The target is an acetyltransferase from Streptomyces.

Target sequence: MVGHIAVNSPQPEEEVARLWRETSGDDDSHIGVLARLFVAREARKASVGKLLMEAATAFARERHLRLVLEVLTKDAAAIRLYERLGWQRIGEAVHTFGGKQVDAVCFVAPA

Starting minibinder: QLKIVELALDPYERRNGGPRFLAYIAEDPEEKLRRLREIYEKWDKREISDEEFDRRIRELLEQ

This is the structural model for those sequences.
Amino acid sequence: MVGHIAVNSPQPEEEVARLWRETSGDDDSHIGVLARLFVAREARKASVGKLLMEAATAFARERHLRLVLEVLTKDAAAIRLYERLGWQRIGEAVHTFGGKQVDAVCFVAPA
Amino acid sequence: QLKIVELALDPYERRNGGPRFLAYIAEDPEEKLRRLREIYEKWDKREISDEEFDRRIRELLEQ
């Protein structure tokens, strides 16, 4: 498998969904959380990631969902892709794994 | 050759949790596509529970 993506319903613990609800006033029935974006293998071009994002975006548009996502700040390639696609930063989150903080950026899809 | 497979799971919107949309790209998707269809059909026919459906979908995606 070369790559995959999912759109989930918001979960109570997800910071990005909380941030968007507080900013927009949208309820959960109009929010999709983009997750599990994975593009395998170092020899691949960014076109696989774009294809997956386009599929998720088309699904969301047909259902009137506003997509949000979290991405680790260290994942510069993914951040560049989201910014190139017009996604907007809406805040930040911090996660802790084994006593280490890992910073994430929260994005919302363009309107 | 690479193929994209898309699965819209809109009938699941009435339930909290679980994916609403899945897509994947694979070099040889035939077996995974067959497995996805089987899981969906069993769930649609009520032959497997919602929890079993979610588990099988997640296992397939992690392969």

Every structure and outcome here is a computed prediction, untested by experiment.

## Round 1: Position 22

If we introduce Leu22Val into the binder's second strand, does binding go down? Prediction: no, it rises sharply.

The starting design has no reliable bound pose, whereas Val22 lightly touches target His4, Ile5 and Ala6. Valine favors strands and may help this one align with the target's. This variant becomes the incumbent, the best design so far.

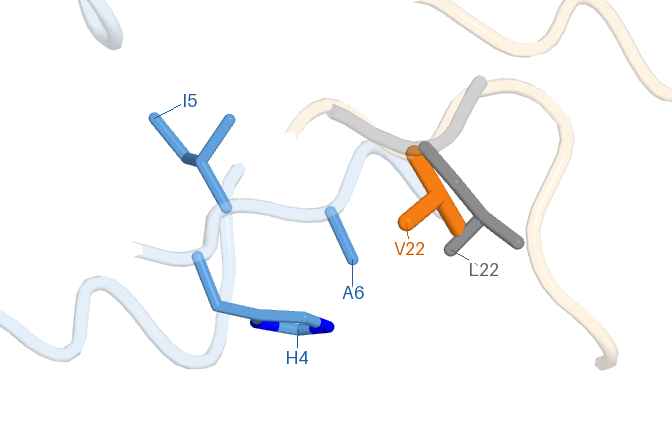
Leu22Val beside target His4, Ile5 and Ala6, with the old side chain gray, the new one orange and target residues blue. Here and below, any dashes link polar atoms that lie close in one sampled model; only those that persist from model to model count as bonds in the text.

## Round 2: Position 4

Does the Ile4Leu variant bind less or more avidly than the incumbent? Prediction: more avidly.

This first-strand residue goes from grazing target Leu51 and Ala55 to grazing Leu52 and Ala55. Both side chains suit that nonpolar helix face, and the small shift hardly explains the gain. Leu4 is kept.

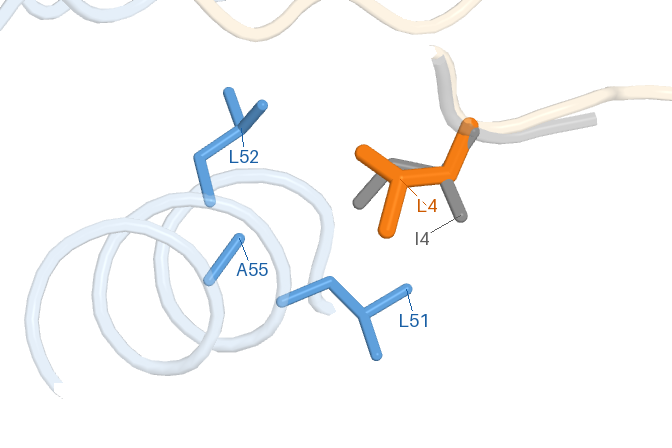
Ile4Leu with target Leu51, Leu52 and Ala55.

## Round 3: Position 43

Is Trp43Leu worth synthesizing for tighter binding? Prediction: probably not; binding looks unchanged.

In the binder's second helix, tryptophan has no consistent target contact, and leucine only brushes target Arg36. Binder Asp50 gains a salt bridge to that arginine, but binder Gly18 loses a backbone hydrogen bond to target Ser9. The incumbent stays.

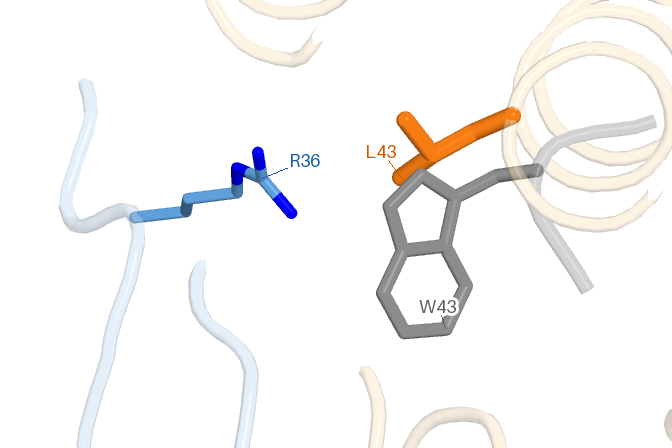
Trp43Leu near target Arg36.

## Round 4: Positions 4, 17, 20 and 32

Does Leu4Ala/Gly17Ala/Arg20Tyr/Lys32Gln lower binding? Prediction: yes, steeply.

Binder positions 4 and 17 lose their light target contacts, while Gln32 still rests against target Met1. Arg20's backbone hydrogen bond to target Val7 and packing against target Phe59 and Leu65 give way to Tyr20 lying against target Asn8. Weaker strand pairing may contribute, but no substitution is isolated. We discard the set.

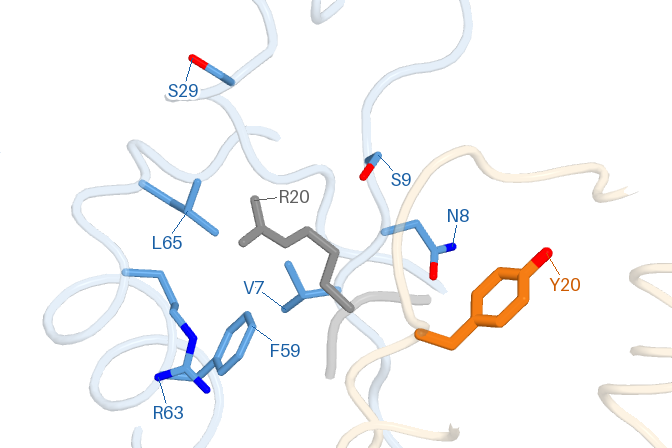
Arg20Tyr amid target Val7, Asn8, Ser9, Phe59 and Leu65.

## Round 5: Positions 13, 20, 32 and 43

Will Glu13Ile/Arg20Glu/Lys32Phe/Trp43Leu bind less or more avidly? Prediction: more avidly.

Glu20 keeps the backbone bond to target Val7 and the contact with target Phe59, loses target Leu65, and adds a hydrogen bond to target Ser9. Phe32 offers target Met1 a nonpolar ring in place of lysine. Position 13 has no regular target contact before or after, and Leu43 skims target Arg36. The credit cannot be divided, and all four substitutions enter the incumbent.

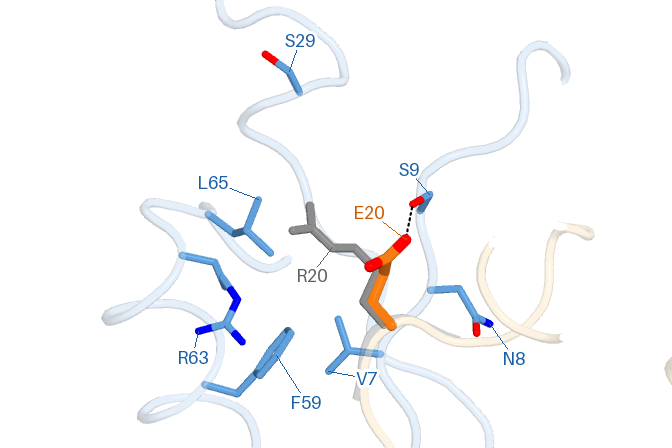
Arg20Glu amid target Val7, Ser9, Phe59, Arg63 and Leu65.

## Round 6: Position 20

For tighter binding, is Glu20Gln worth making? Prediction: probably not; affinity is about the same.

Glutamine reproduces glutamate's contacts with target Val7, Ser9 and Phe59, so the negative charge seems dispensable. Glu20 stays.

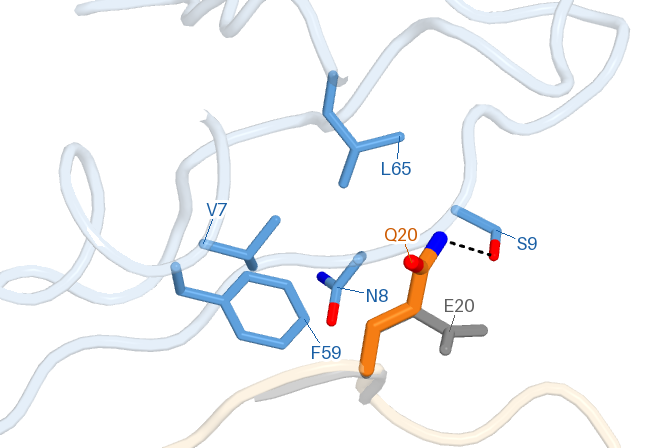
Glu20Gln with target Val7, Ser9 and Phe59.

## Round 7: Position 53

If we put Phe53Asp into the binder's third helix, does binding fall? Prediction: yes, a long way.

Phe53 lies against target Arg36, and aspartate forms a salt bridge instead. Binder Asp50 and Asp54 already pair with that arginine, so another acid may crowd like charges while sacrificing nonpolar packing. We keep Phe53.

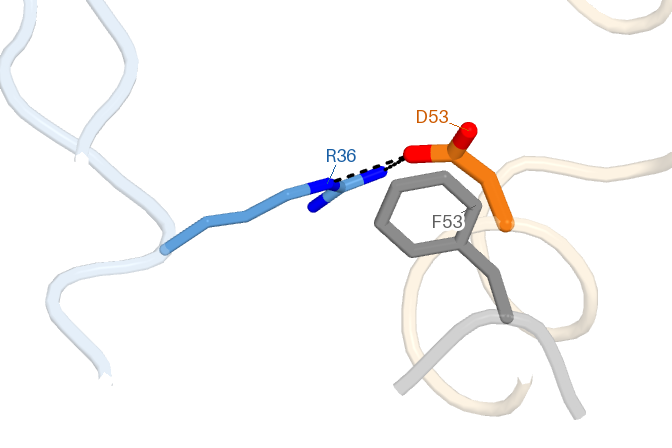
Phe53Asp beside target Arg36.

## Round 8: Position 4

Does the reversion Leu4Ile bind less or more avidly? Prediction: about equally.

Contact moves from target Leu51 and Ala55 to Leu52, and binder Ile25 gains packing against target Gly3. Leucine's advantage in round 2 apparently depends on the surrounding sequence. The incumbent keeps Leu4.

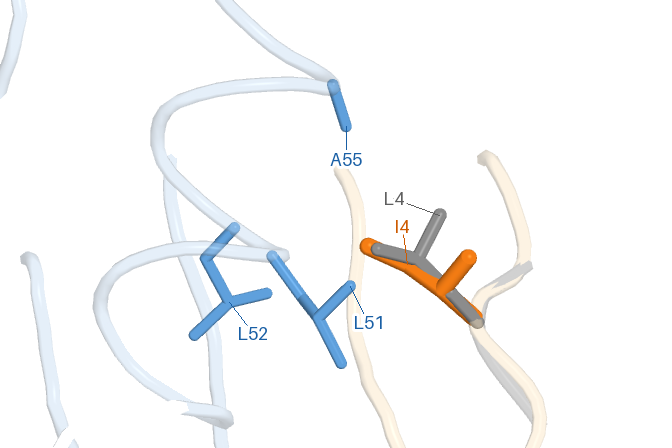
Leu4Ile with target Leu51, Leu52 and Ala55.

## Round 9: Positions 20 to 23

Is Glu20Leu/Phe21Trp/Val22Leu/Ala23Asp worth synthesizing? Prediction: no, it probably binds far worse.

No reliable pose remains. In the incumbent, this stretch forms backbone hydrogen bonds with target Ile5 and Val7, so the set rewrites the heart of the strand pairing. It also restores the starting design's Leu22, though we cannot apportion blame. None is kept.

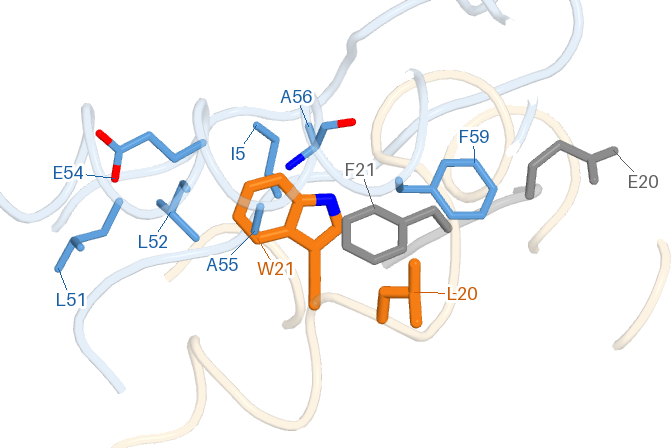
Phe21Trp and Glu20Leu, laid onto the earlier design's pose, near target Ile5, Ala55, Ala56 and Phe59.

## Round 10: Position 20

If we reverse a charge with Glu20Lys, does binding go down? Prediction: no, it holds steady.

Lysine retains the contacts with target Val7 and Phe59, and leans on target Ser9 without hydrogen bonding to it. Neither that bond nor a particular charge appears essential. The incumbent stands.

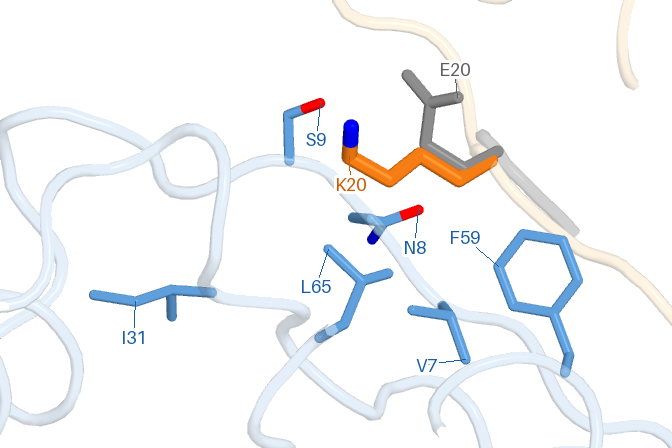
Glu20Lys with target Val7, Ser9 and Phe59.

## Round 11: Position 21

Does Phe21Trp alone bind less or more avidly? Prediction: much less avidly.

Phe21 nestles against target Val7, Ala55, Ala56 and Phe59. Tryptophan keeps those contacts and reaches target Ile5, but binder Leu4 loses target Leu51. The larger ring may fit this hollow poorly, despite touching more of it. Phe21 stays.

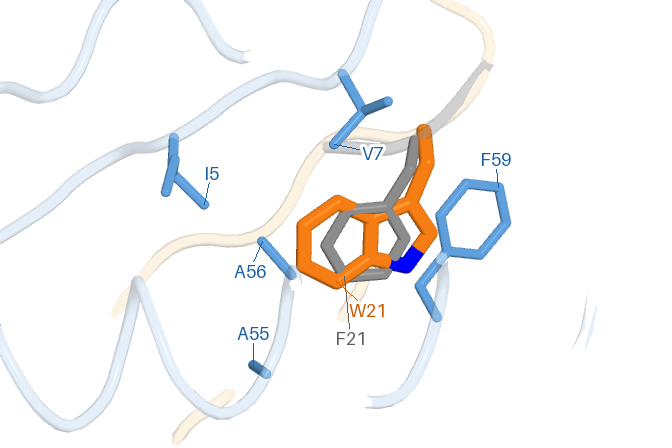
Phe21Trp among target Ile5, Val7, Ala55, Ala56 and Phe59.

## Round 12: Position 26

Would Ala26Ile be worth making for tighter binding? Prediction: no, it probably binds much worse.

Ala26, on the second strand, just reaches target Met1. With isoleucine, no dependable pose emerges, perhaps because there is no room for a branched side chain. We keep alanine.

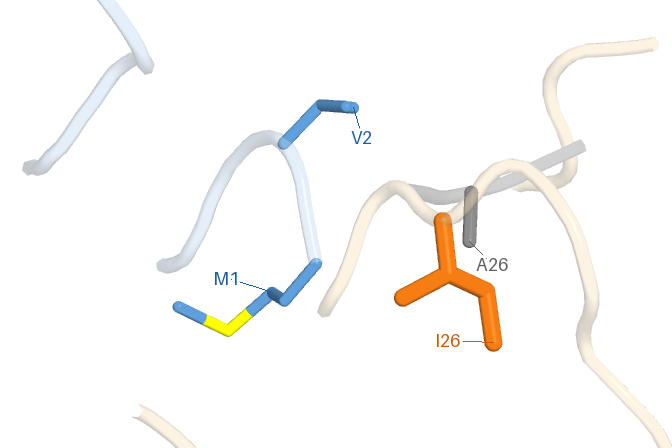
Ala26Ile near target Met1 and Val2.

## Round 13: Positions 4, 13, 20 and 22

Does binding drop with Leu4Ile/Ile13Lys/Glu20Arg/Val22Ala? Prediction: yes, heavily.

Ile4 only grazes the target helix, and Lys13 stays clear of the target. Arg20 loses the hydrogen bond to target Ser9 but packs more widely, while Ala22 gives up valine's packing against target His4. Since Leu4Ile alone is neutral and position 20 accepts lysine, Val22Ala is a plausible but unproven cause. The incumbent stays.

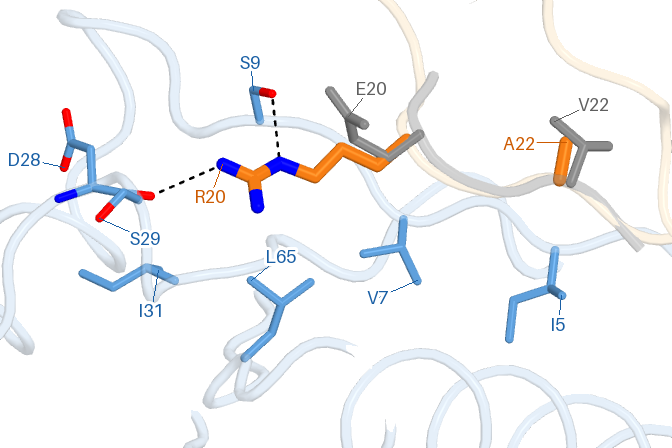
Glu20Arg and Val22Ala with target Ile5, Val7, Ser9 and Leu65.

## Round 14: Position 24

Is the Tyr24Phe variant a less or more avid binder? Prediction: less avid.

Either ring on this strand lies against target Met1. Without the hydroxyl, however, binder Leu4 and Val22 lose their packing on the target, suggesting a shifted pose. The contacts reveal no direct role for the hydroxyl. Tyr24 is retained.

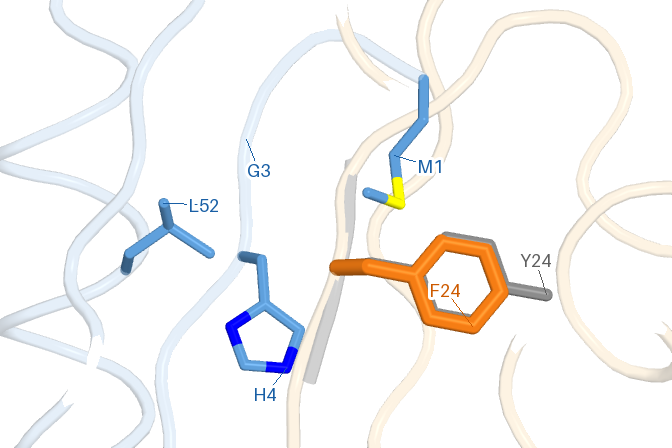
Tyr24Phe with target Met1, Gly3, His4 and Leu52.

## Round 15: Positions 32, 54, 60 and 61

Should we synthesize Phe32Met/Asp54Gln/Leu60Tyr/Leu61Thr for tighter binding? Prediction: no, it probably binds far worse.

Met32 still meets target Met1. Gln54 forfeits the salt bridge to target Arg36 and most contact with target Phe38. Tyr60 trades packing against target Met1 for a backbone hydrogen bond, and the smaller, polar Thr61 loses target Met1 and Gly3 while gaining Val39. The third helix's grip seems to loosen, though no single cause is established. We discard the set.

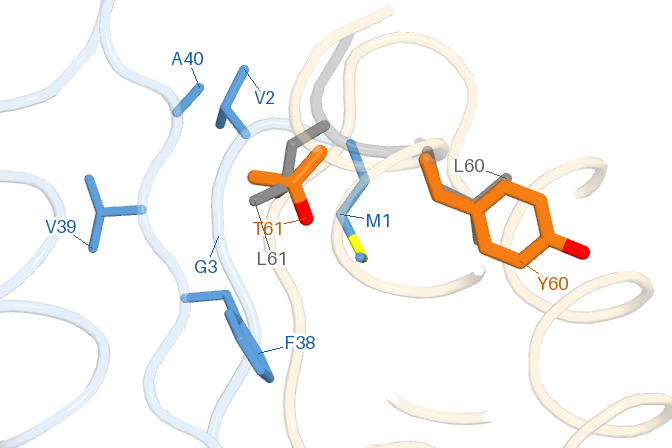
Leu61Thr and Leu60Tyr with target Met1, Val2, Gly3, Phe38 and Ala40.

## Round 16: Position 21

If we introduce Phe21Thr, does binding go down? Prediction: yes, it drops sharply.

Threonine keeps the backbone bond to target Val7 and still touches target Phe59, but no longer reaches target Ala55 and Ala56. Together with round 11, this suggests a hollow sized for phenylalanine, which stays.

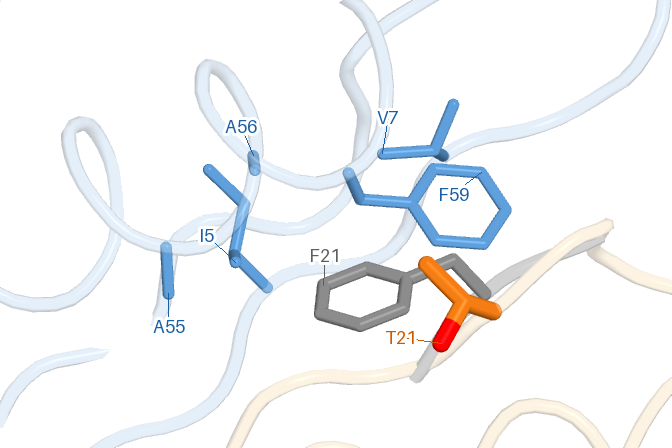
Phe21Thr among target Val7, Ala55, Ala56 and Phe59.

## Round 17: Position 43

Does Leu43Ile bind less or more avidly? Prediction: far less avidly.

Both isomers merely brush target Arg36, yet binder Leu4, Val22 and Leu36 lose packing contacts elsewhere. Tryptophan and leucine are both tolerated here, so isoleucine's branching next to the backbone may disturb the binder's helix. Leu43 stays.

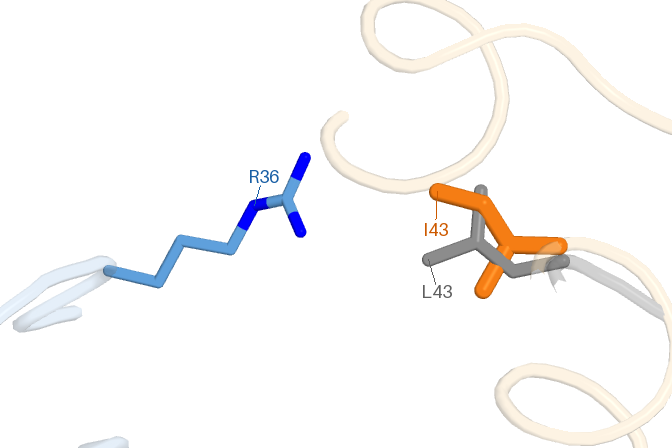
Leu43Ile near target Arg36.

## The final design

The best design comes from round 5 and carries Ile4Leu/Glu13Ile/Arg20Glu/Leu22Val/Lys32Phe/Trp43Leu. It has a confidently modelled interface and is predicted to bind far better than the start.

Final sequence: QLKLVELALDPYIRRNGGPEFVAYIAEDPEEFLRRLREIYEKLDKREISDEEFDRRIRELLEQ

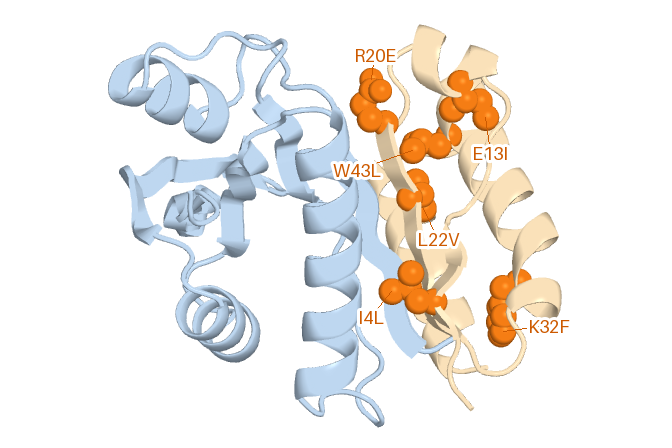
The final complex, with the target pale blue, the binder pale orange and side chains that differ from the start as orange spheres.

## What the target wants

The predictions favor a binder strand whose residues 20, 21, 23 and 25 form backbone hydrogen bonds along target Val2 to Val7. That strand does best with phenylalanine at 21, strand-friendly valine at 22, tyrosine at 24 and small alanine at 26. Position 20 accepts glutamate, glutamine or lysine. Binder Ile25 and a leucine or isoleucine at 4 supply nonpolar packing against the target helix around Leu51.

From the binder's helices, the favored design surrounds target Met1 with nonpolar Phe32, Leu36, Leu60 and Leu61. It meets target Arg36 and Phe38 with Phe53, Ile57 and the acids Asp50 and Asp54.

The predictions argue against resizing binder Phe21, enlarging Ala26, placing isoleucine at 43, or trading Phe53's ring for another salt bridge.